Interviewer: The target is a RES domain-containing protein, with this sequence: MILYRLIKSDFVHDAWSGQGARLYGGRWNHKGTSAVYVSTQISLATLEILVHLNQERLLNHYNLFSIEISDKQVMRLPLEHLPDDWQSDPAPTSTMDIGTAWLTDNASVALLIPSCVIPYEYNAIINPNHPQFTKAINSIKPLDFSFDARLK

The starting minibinder is: MDKKILVSIVKFFIEHIKNKGIRKLGFIILEESVEEDNLDFLLGAIKLALTQNFDKEDAKEMIEEFEKAAENDDEEGAVAFFEKYKDKLIKR

Structure prediction before any mutation:
């Protein structure tokens, strides 16, 4: 399975360590737990950025990466199994507890989770501490990518 | 070893996870381990269940015991694991 990550150019050197999520937390992880947030589609990754931008002029200086994860290392958490408050803003402890438990127990390299933006589509979290993530690192590649000028 | 024995043991410990969302995650992992015939997912499911039900040090020892039994195809070891630890899940 190919997964995609858009990241600001200033943070490219640390794109796959999970340090940002460890420091600040995320919807699917508590502070103190490393996770890498990725998307199943480049368009979904773009939407995830856009919903957090205050002004459209901020859609600049992003780098796009792809990573290949073995299908045997991809689990899926379907929409019908999510807690009732999973889409809450701010992010609820319920989704943080689920993702942190999965990250801590090294169950798989990637977990597909519904997008809050488009719930019929999947984002994923990657466990950078999973023993089999080292194999996936060799598949990481930058993609030649620019946002359409009409999005800026 | 009959993998149904391992699945039944893992299911027992998952059922005792107090957090509903994490318990559901445990069952999803277990179901995928059976469907894909994937030992790593089975081990992931028991790791999740034990870390949710026991403290870190006890869970670590229990995980190592279960992994050894499962990886060595040791049915007696798996049953002994279950008998040794099943009663430590007494809930208030």
């Amino acid at each position: 399975m190919i997964l995609y990550r858009l990241i600001k150019s200033d943070f490219v050197h640390d794109a796959w360590s999970g340090q940002g999520a460890r420091l600040y937390g995320g919807r699917w992880n508590h502070k103190g737990t490393s996770a890498v947030y990725v998307s199943t589609q480049i368009s979904l990754a773009t939407l995830e950025i856009l919903v957090h931008l205050n002004q459209e002029r901020l859609l600049n200086h992003y780098n796009l990466f792809s990573i290949e994860i073995s299908d045997k290392q991809v689990m899926r958490l379907p929409l019908e199994h999510l807690p009732d408050d999973w889409q809450s803003d701010p992010a609820p402890t319920s989704t943080m507890d689920i993702g942190t438990a999965w990250l801590t127990d090294n169950a798989s390299v990637a977990l597909l989770i519904p997008s809050c933006v488009i719930p019929y589509e999947y984002n994923a979290i990657i466990n950078p501490n999973h023993p089999q993530f080292t194999k996936a690192i060799n598949s990481i590649k930058p993609l030649d990518f620019s946002f359409d000028a009409r999005l800026k | 070893m009959d993998k149904k024995i391992l699945v039944s043991i893992v299911k027992f410990f998952i059922e005792h996870i107090k957090n509903k969302g994490i318990r559901k995650l445990g069952f999803i992992i277990l179901e995928e381990s059976v469907e894909e015939d994937n030992l790593d997912f089975l081990l992931g499911a028991i790791k999740l269940a034990l870390t949710q039900n026991f403290d870190k040090e006890d869970a670590k020892e229990m995980i190592e015991e279960f992994e050894k039994a499962a990886e060595n195809d040791d049915e007696e070891g798996a049953v002994a694991f279950f008998e040794k630890y099943k009663d430590k899940l007494i809930k208030r």

Designer: All the structures and binding outcomes here are computed predictions, and none is a measurement.

Interviewer: With the starting binder as the reference, what comes of mutating its Gly21 to Trp, Lys24 to Thr and Leu48 to His?

Designer: The set is predicted to be very harmful, leaving no reliable binding arrangement. In binder helix 2, Gly21 and Lys24 only graze target Ile98 and His81, while Leu48 in helix 3 rests against target Ala101 and Asp105. Crowding at 21 or polarity at 48 could be responsible.

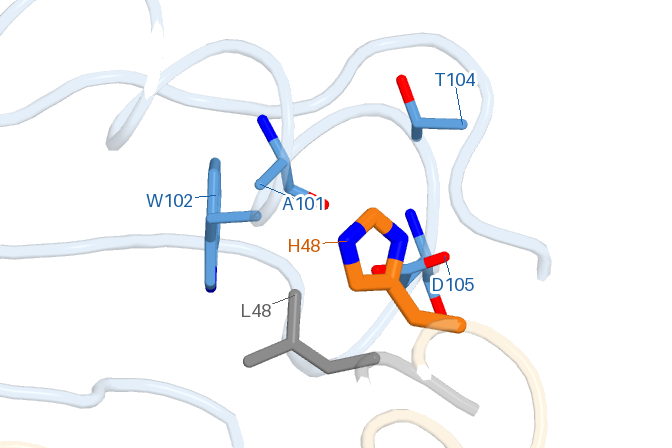
Leu48 to His, overlaid on the reference pose near target Ala101 and Asp105, with the old side chain gray, the new one orange and target residues blue. The close-ups each come from a single predicted structure, whose polar contacts are dashed; only those that persist from model to model count as bonds in the text.

Interviewer: What about Lys24 to Leu, Leu48 to Thr and Gln52 to Ser?

Designer: Also very harmful in the prediction, with no dependable placement. Binder Lys24 and Gln52 hardly meet the target, so I suspect threonine is too short to replace Leu48, though the mutations aren't separated.

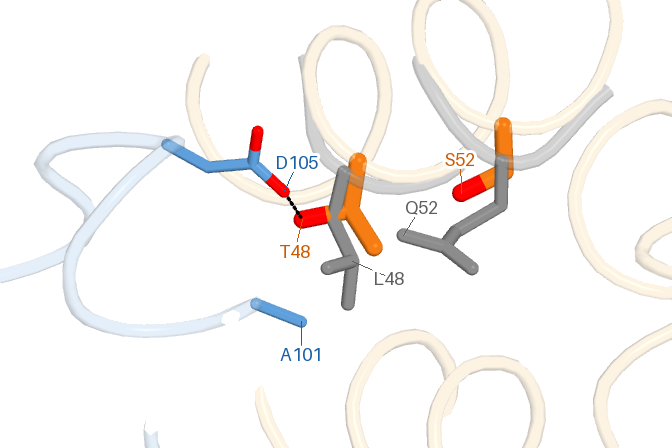
Leu48 to Thr and Gln52 to Ser, beside target Ala101 and Asp105.

Interviewer: And Gly21 to Val alone?

Designer: That is predicted to be harmful. The glycine just brushes target Ile98, and with valine the binder's position becomes uncertain. There may be little room for a side chain.

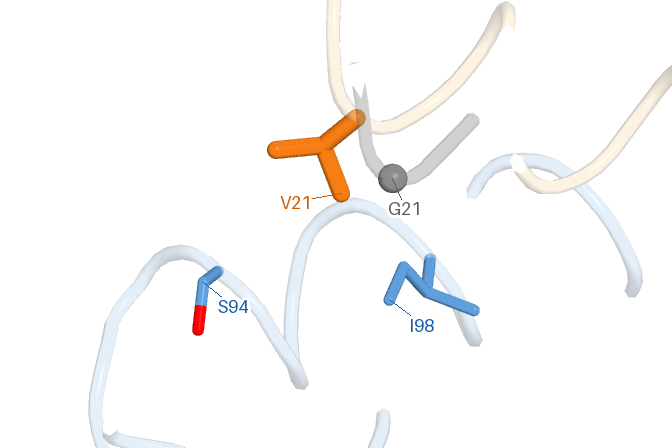
Gly21 to Val, near target Ser94 and Ile98.

Interviewer: How do Ile28 to Asn, Gly44 to Trp and Leu48 to Tyr fare?

Designer: They are predicted to be very harmful, and no convincing complex forms. Asparagine removes a nonpolar partner for target His81, while the two large rings may crowd target Ala107 and Ala101.

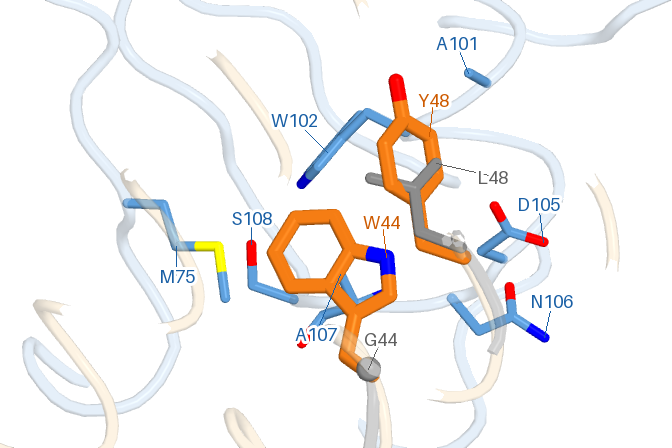
Gly44 to Trp and Leu48 to Tyr, overlaid on the reference pose near target Ala101, Asp105 and Ala107.

Interviewer: What about Ile29 to Val, Glu32 to Ile and Thr51 to Ser?

Designer: The prediction is strongly harmful, with the docking unresolved. Binder Ile29 and Glu32 both lie against target Met75, whereas Thr51 only skims target Asp105. Disturbing both partners of that methionine is a plausible cause.

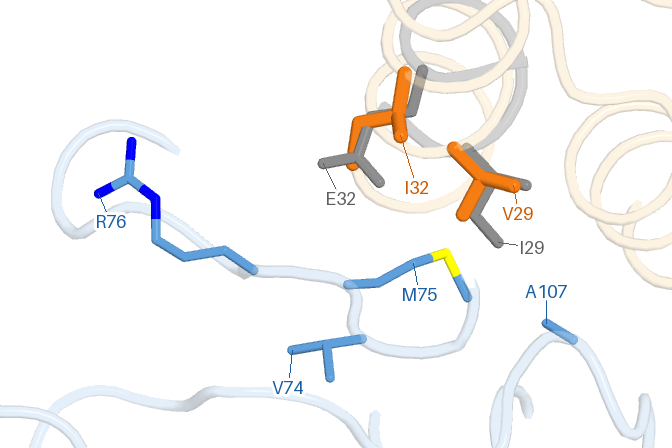
Ile29 to Val and Glu32 to Ile, around target Met75.

Interviewer: And Leu25 to Ile, Ile29 to Lys and Glu32 to Asp?

Designer: This variant is predicted to be very harmful and has no reliable placement. Isoleucine moves the branch point of the side chain touching target Trp102, lysine brings charge to nonpolar target Met75, and aspartate shortens another Met75 partner. Any could contribute.

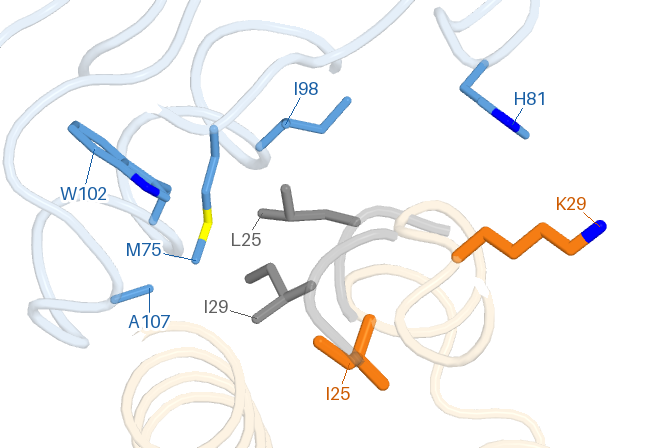
Ile29 to Lys and Leu25 to Ile, overlaid on the reference pose near target Met75 and Trp102.

Interviewer: What happens with Ile22 to Ser, Glu32 to Asp and Leu48 to Phe?

Designer: A very harmful result is predicted, with no clear binding mode. Binder Ile22 nestles among target Asp97, Ile98 and Ala101. A small, polar serine probably cannot cover that stretch of helix, though its share of the damage is unknown.

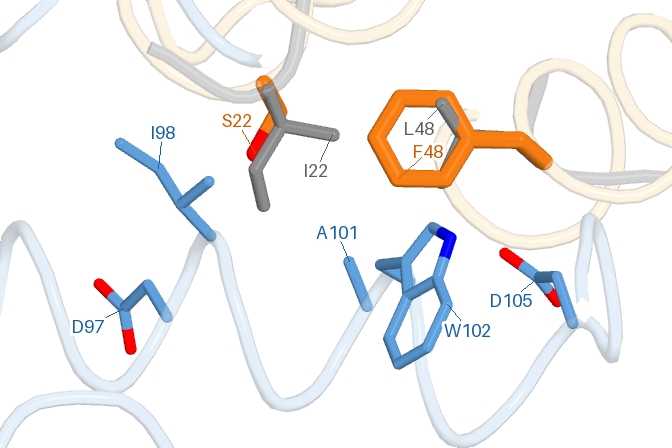
Leu48 to Phe and Ile22 to Ser, overlaid on the reference pose near target Ile98, Ala101 and Asp105.

Interviewer: What does Glu32 to Asp do by itself?

Designer: It is predicted to be harmful, and the complex becomes uncertain. The charge is unchanged, so glutamate's extra methylene may be needed to reach target Met75.

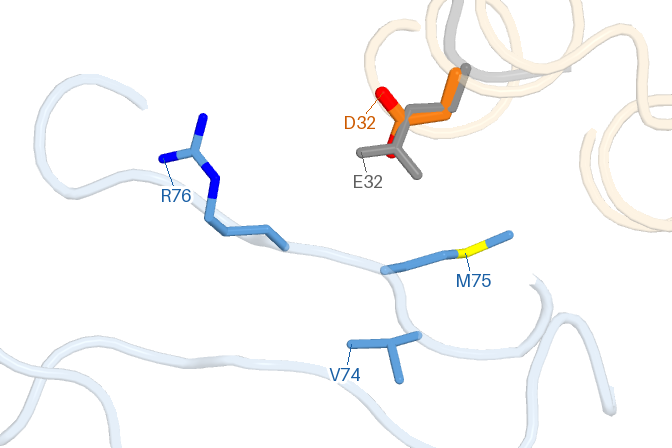
Glu32 to Asp, beside target Val74, Met75 and Arg76.

Interviewer: And Phe41 to Tyr?

Designer: Harmful, according to the prediction. Phe41, in binder helix 3, leans on target Lys72 and Met75, and tyrosine leaves no trustworthy arrangement. Its hydroxyl may add bulk or polarity that this spot accommodates poorly.

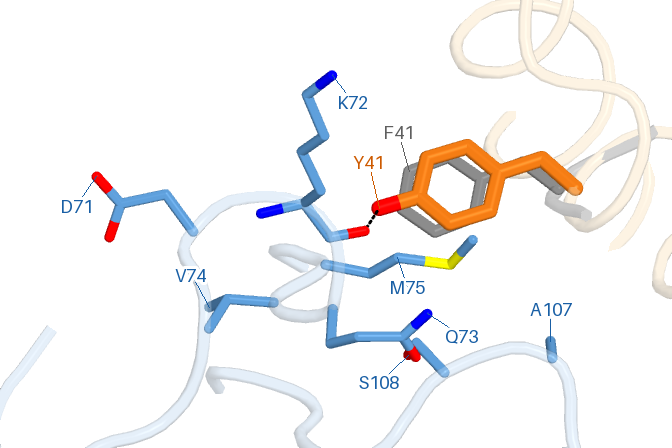
Phe41 to Tyr, near target Lys72, Met75 and Ala107.

Interviewer: How about Gly44 to Phe?

Designer: That single mutation is predicted to be very harmful. The glycine lightly touches target Ala107, and with phenylalanine the docking is unresolved. A ring probably keeps binder helix 3 from approaching closely.

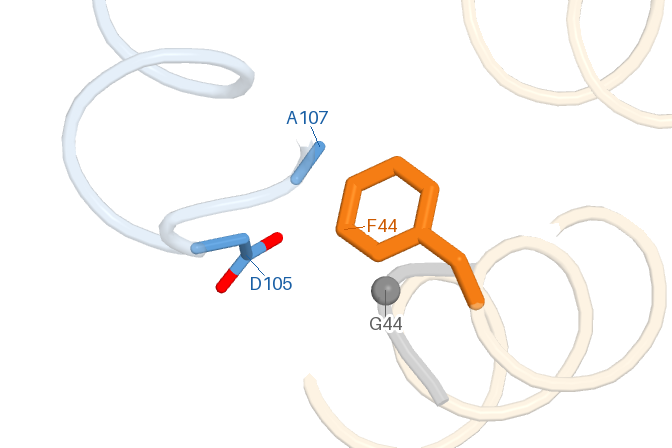
Gly44 to Phe, beside target Asp105 and Ala107.

Interviewer: What of Ile29 to Asp, Gly44 to Ser and Leu48 to Phe?

Designer: Together they are predicted to be harmful, again without a dependable complex. Charge beside target Met75, or extra volume facing target Ala107 and Ala101, could explain it.

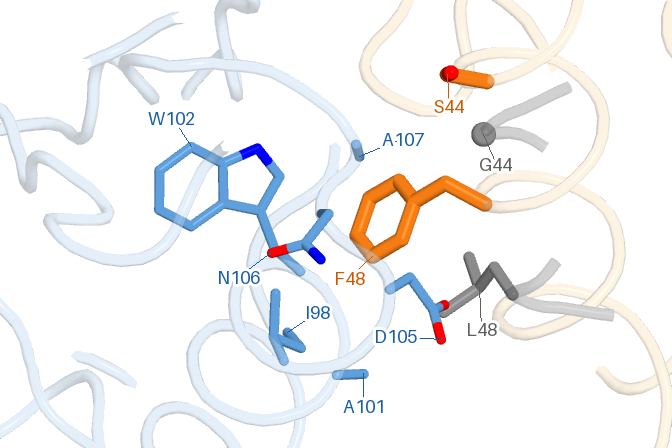
Leu48 to Phe and Gly44 to Ser, near target Ala101, Asp105 and Ala107.

Interviewer: And Leu25 to Tyr?

Designer: The predicted effect is very harmful. Leucine fits against target Trp102, while tyrosine leaves the binder without a clear position. A long, rigid ring with a polar tip may not suit that space.

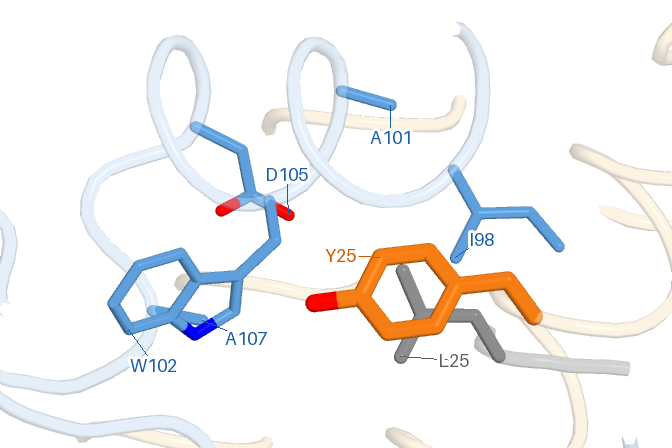
Leu25 to Tyr, near target Ile98, Ala101 and Trp102.

Interviewer: What about Phe41 to Leu?

Designer: It is predicted to be very helpful, and this variant replaces the starting design as the reference. Residue 41 trades target Lys72 and Met75 for Ala107, and the binder shifts. Its Asn19 switches a hydrogen bond from target Asp97 to the Ser94 backbone, and its Lys20 meets target His81 and bonds to the Leu82 backbone. Binder Ile28 and Leu48 lose their packing against target His81 and Asp105, respectively. Given the tyrosine result, a smaller nonpolar side chain may let the helices settle better.

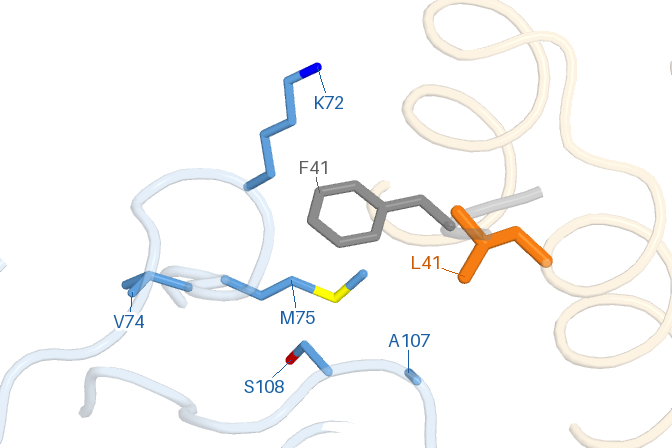
Phe41 to Leu, near target Lys72, Met75 and Ala107.

Interviewer: On that reference, what do Asn19 to Asp, Gly21 to Glu and Ile28 to Met do?

Designer: They are predicted to be very harmful, with no reliable docking. In the reference, Asn19 bonds to target Ser94, Gly21 shares a backbone hydrogen bond with target His81, and Ile28 touches target Met75. The new acids might be repelled by target Asp97, or glutamate might obstruct the close backbone approach.

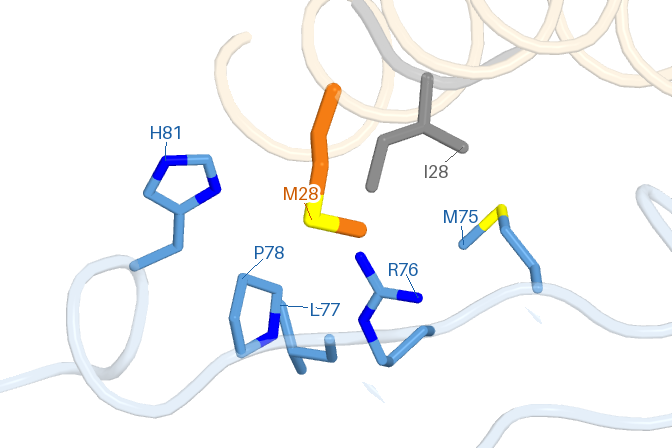
Ile28 to Met, near target Met75, Leu77 and His81.

Interviewer: And Lys47 to Arg?

Designer: That is predicted to be harmless but brings no gain, so lysine stays. It only grazes target Asp105, and arginine makes no lasting contact, which fits a charge-preserving swap at the edge of the interface.

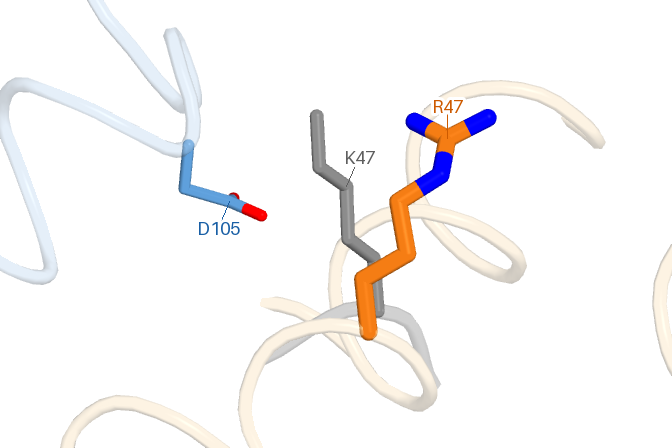
Lys47 to Arg, near target Asp105.

Interviewer: How do Ile14 to Val, Ile29 to Met and Glu36 to Gly fare?

Designer: The combination is predicted to be helpful, and all three enter the reference. Met29 keeps the contact with target Met75 and touches Asp105 instead of Ala107. Gly36 gives up a salt bridge to target Lys72, and position 14, in helix 1, has no stable target contact either way.

The binder shifts again. Its Ile28 regains target His81, Leu41 reaches target Met75, and Lys47 hydrogen-bonds to the target Asp105 backbone, while Asn19 and Lys20 lose the contacts they gained earlier. Flexible, nonpolar methionine may allow this, but no one mutation can be credited.

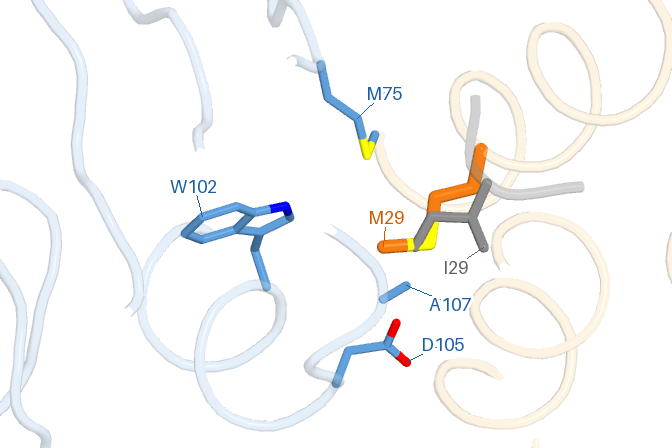
Ile29 to Met, near target Met75, Asp105 and Ala107.

Interviewer: What about Ile28 to Val?

Designer: The prediction is helpful, so valine joins the reference. Isoleucine touches target Leu77 and His81, and valine keeps only His81. Binder Glu32 gains a hydrogen bond to the target Arg76 backbone, perhaps because the smaller neighbor allows a closer approach.

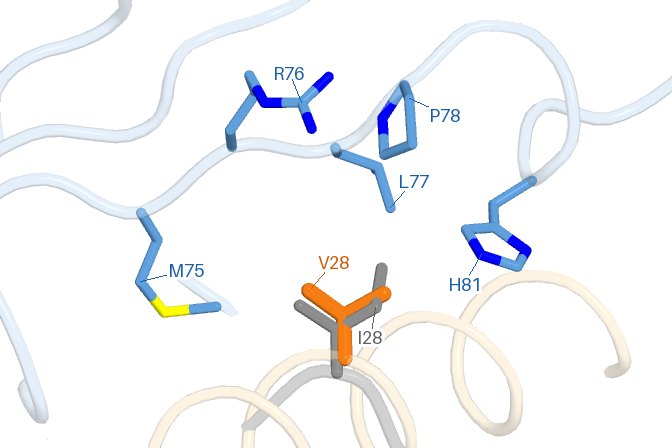
Ile28 to Val, near target Arg76, Leu77 and His81.

Interviewer: And Ile22 to Val, Leu25 to Phe and Leu48 to Asn?

Designer: That set is predicted to be very harmful and yields no convincing complex, so the reference stands. It trims the side chain against target Asp97, Ile98 and Ala101, enlarges the one against Trp102, and makes another Ala101 partner polar. Each could spoil the fit.

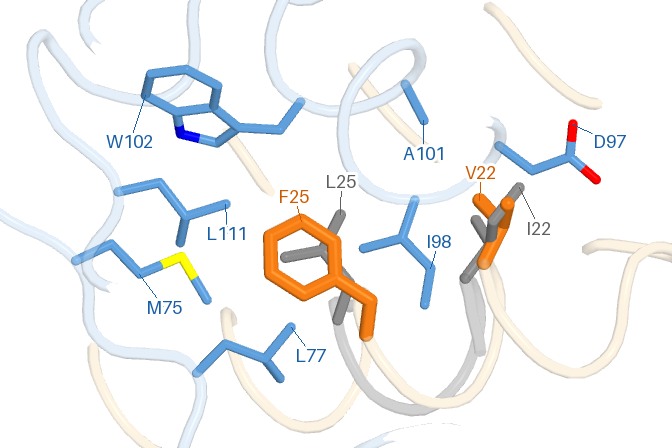
Leu25 to Phe and Ile22 to Val, near target Ile98, Ala101 and Trp102.

Interviewer: Which design is best overall?

Designer: The one carrying Ile14 to Val, Ile28 to Val, Ile29 to Met, Glu36 to Gly and Phe41 to Leu. It is predicted to be far better than the start, with a confidently modelled interface.

Its sequence is: MDKKILVSIVKFFVEHIKNKGIRKLGFVMLEESVEGDNLDLLLGAIKLALTQNFDKEDAKEMIEEFEKAAENDDEEGAVAFFEKYKDKLIKR

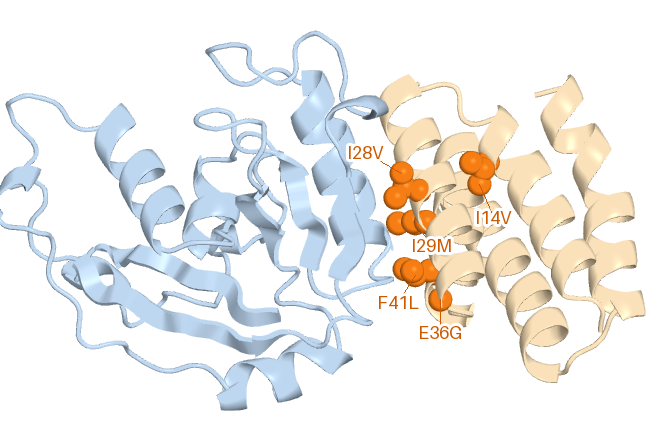
The whole final complex, with the target pale blue, the binder pale orange and side chains that differ from the start as orange spheres.

Interviewer: What does this target want from a binder?

Designer: The predictions favor moderately sized nonpolar side chains on two helices. Binder Ile22 covers target Asp97, Ile98 and Ala101, Leu25 meets target Trp102, and Val28 meets target His81. Binder Met29 and Leu41 share target Met75, and Leu48 rests on target Ala101. Around them, binder Lys24 touches target His81, while Glu32 and Lys47 have the length to hydrogen-bond to the target backbone at Arg76 and Asp105.

They also favor keeping glycine at binder positions 21 and 44, and avoiding aromatic rings at 25 and 41 or a shorter acid at 32. Charge at 29 and replacements of Ile22 or Leu48 look unfavorable too, though that evidence comes only from combined mutations.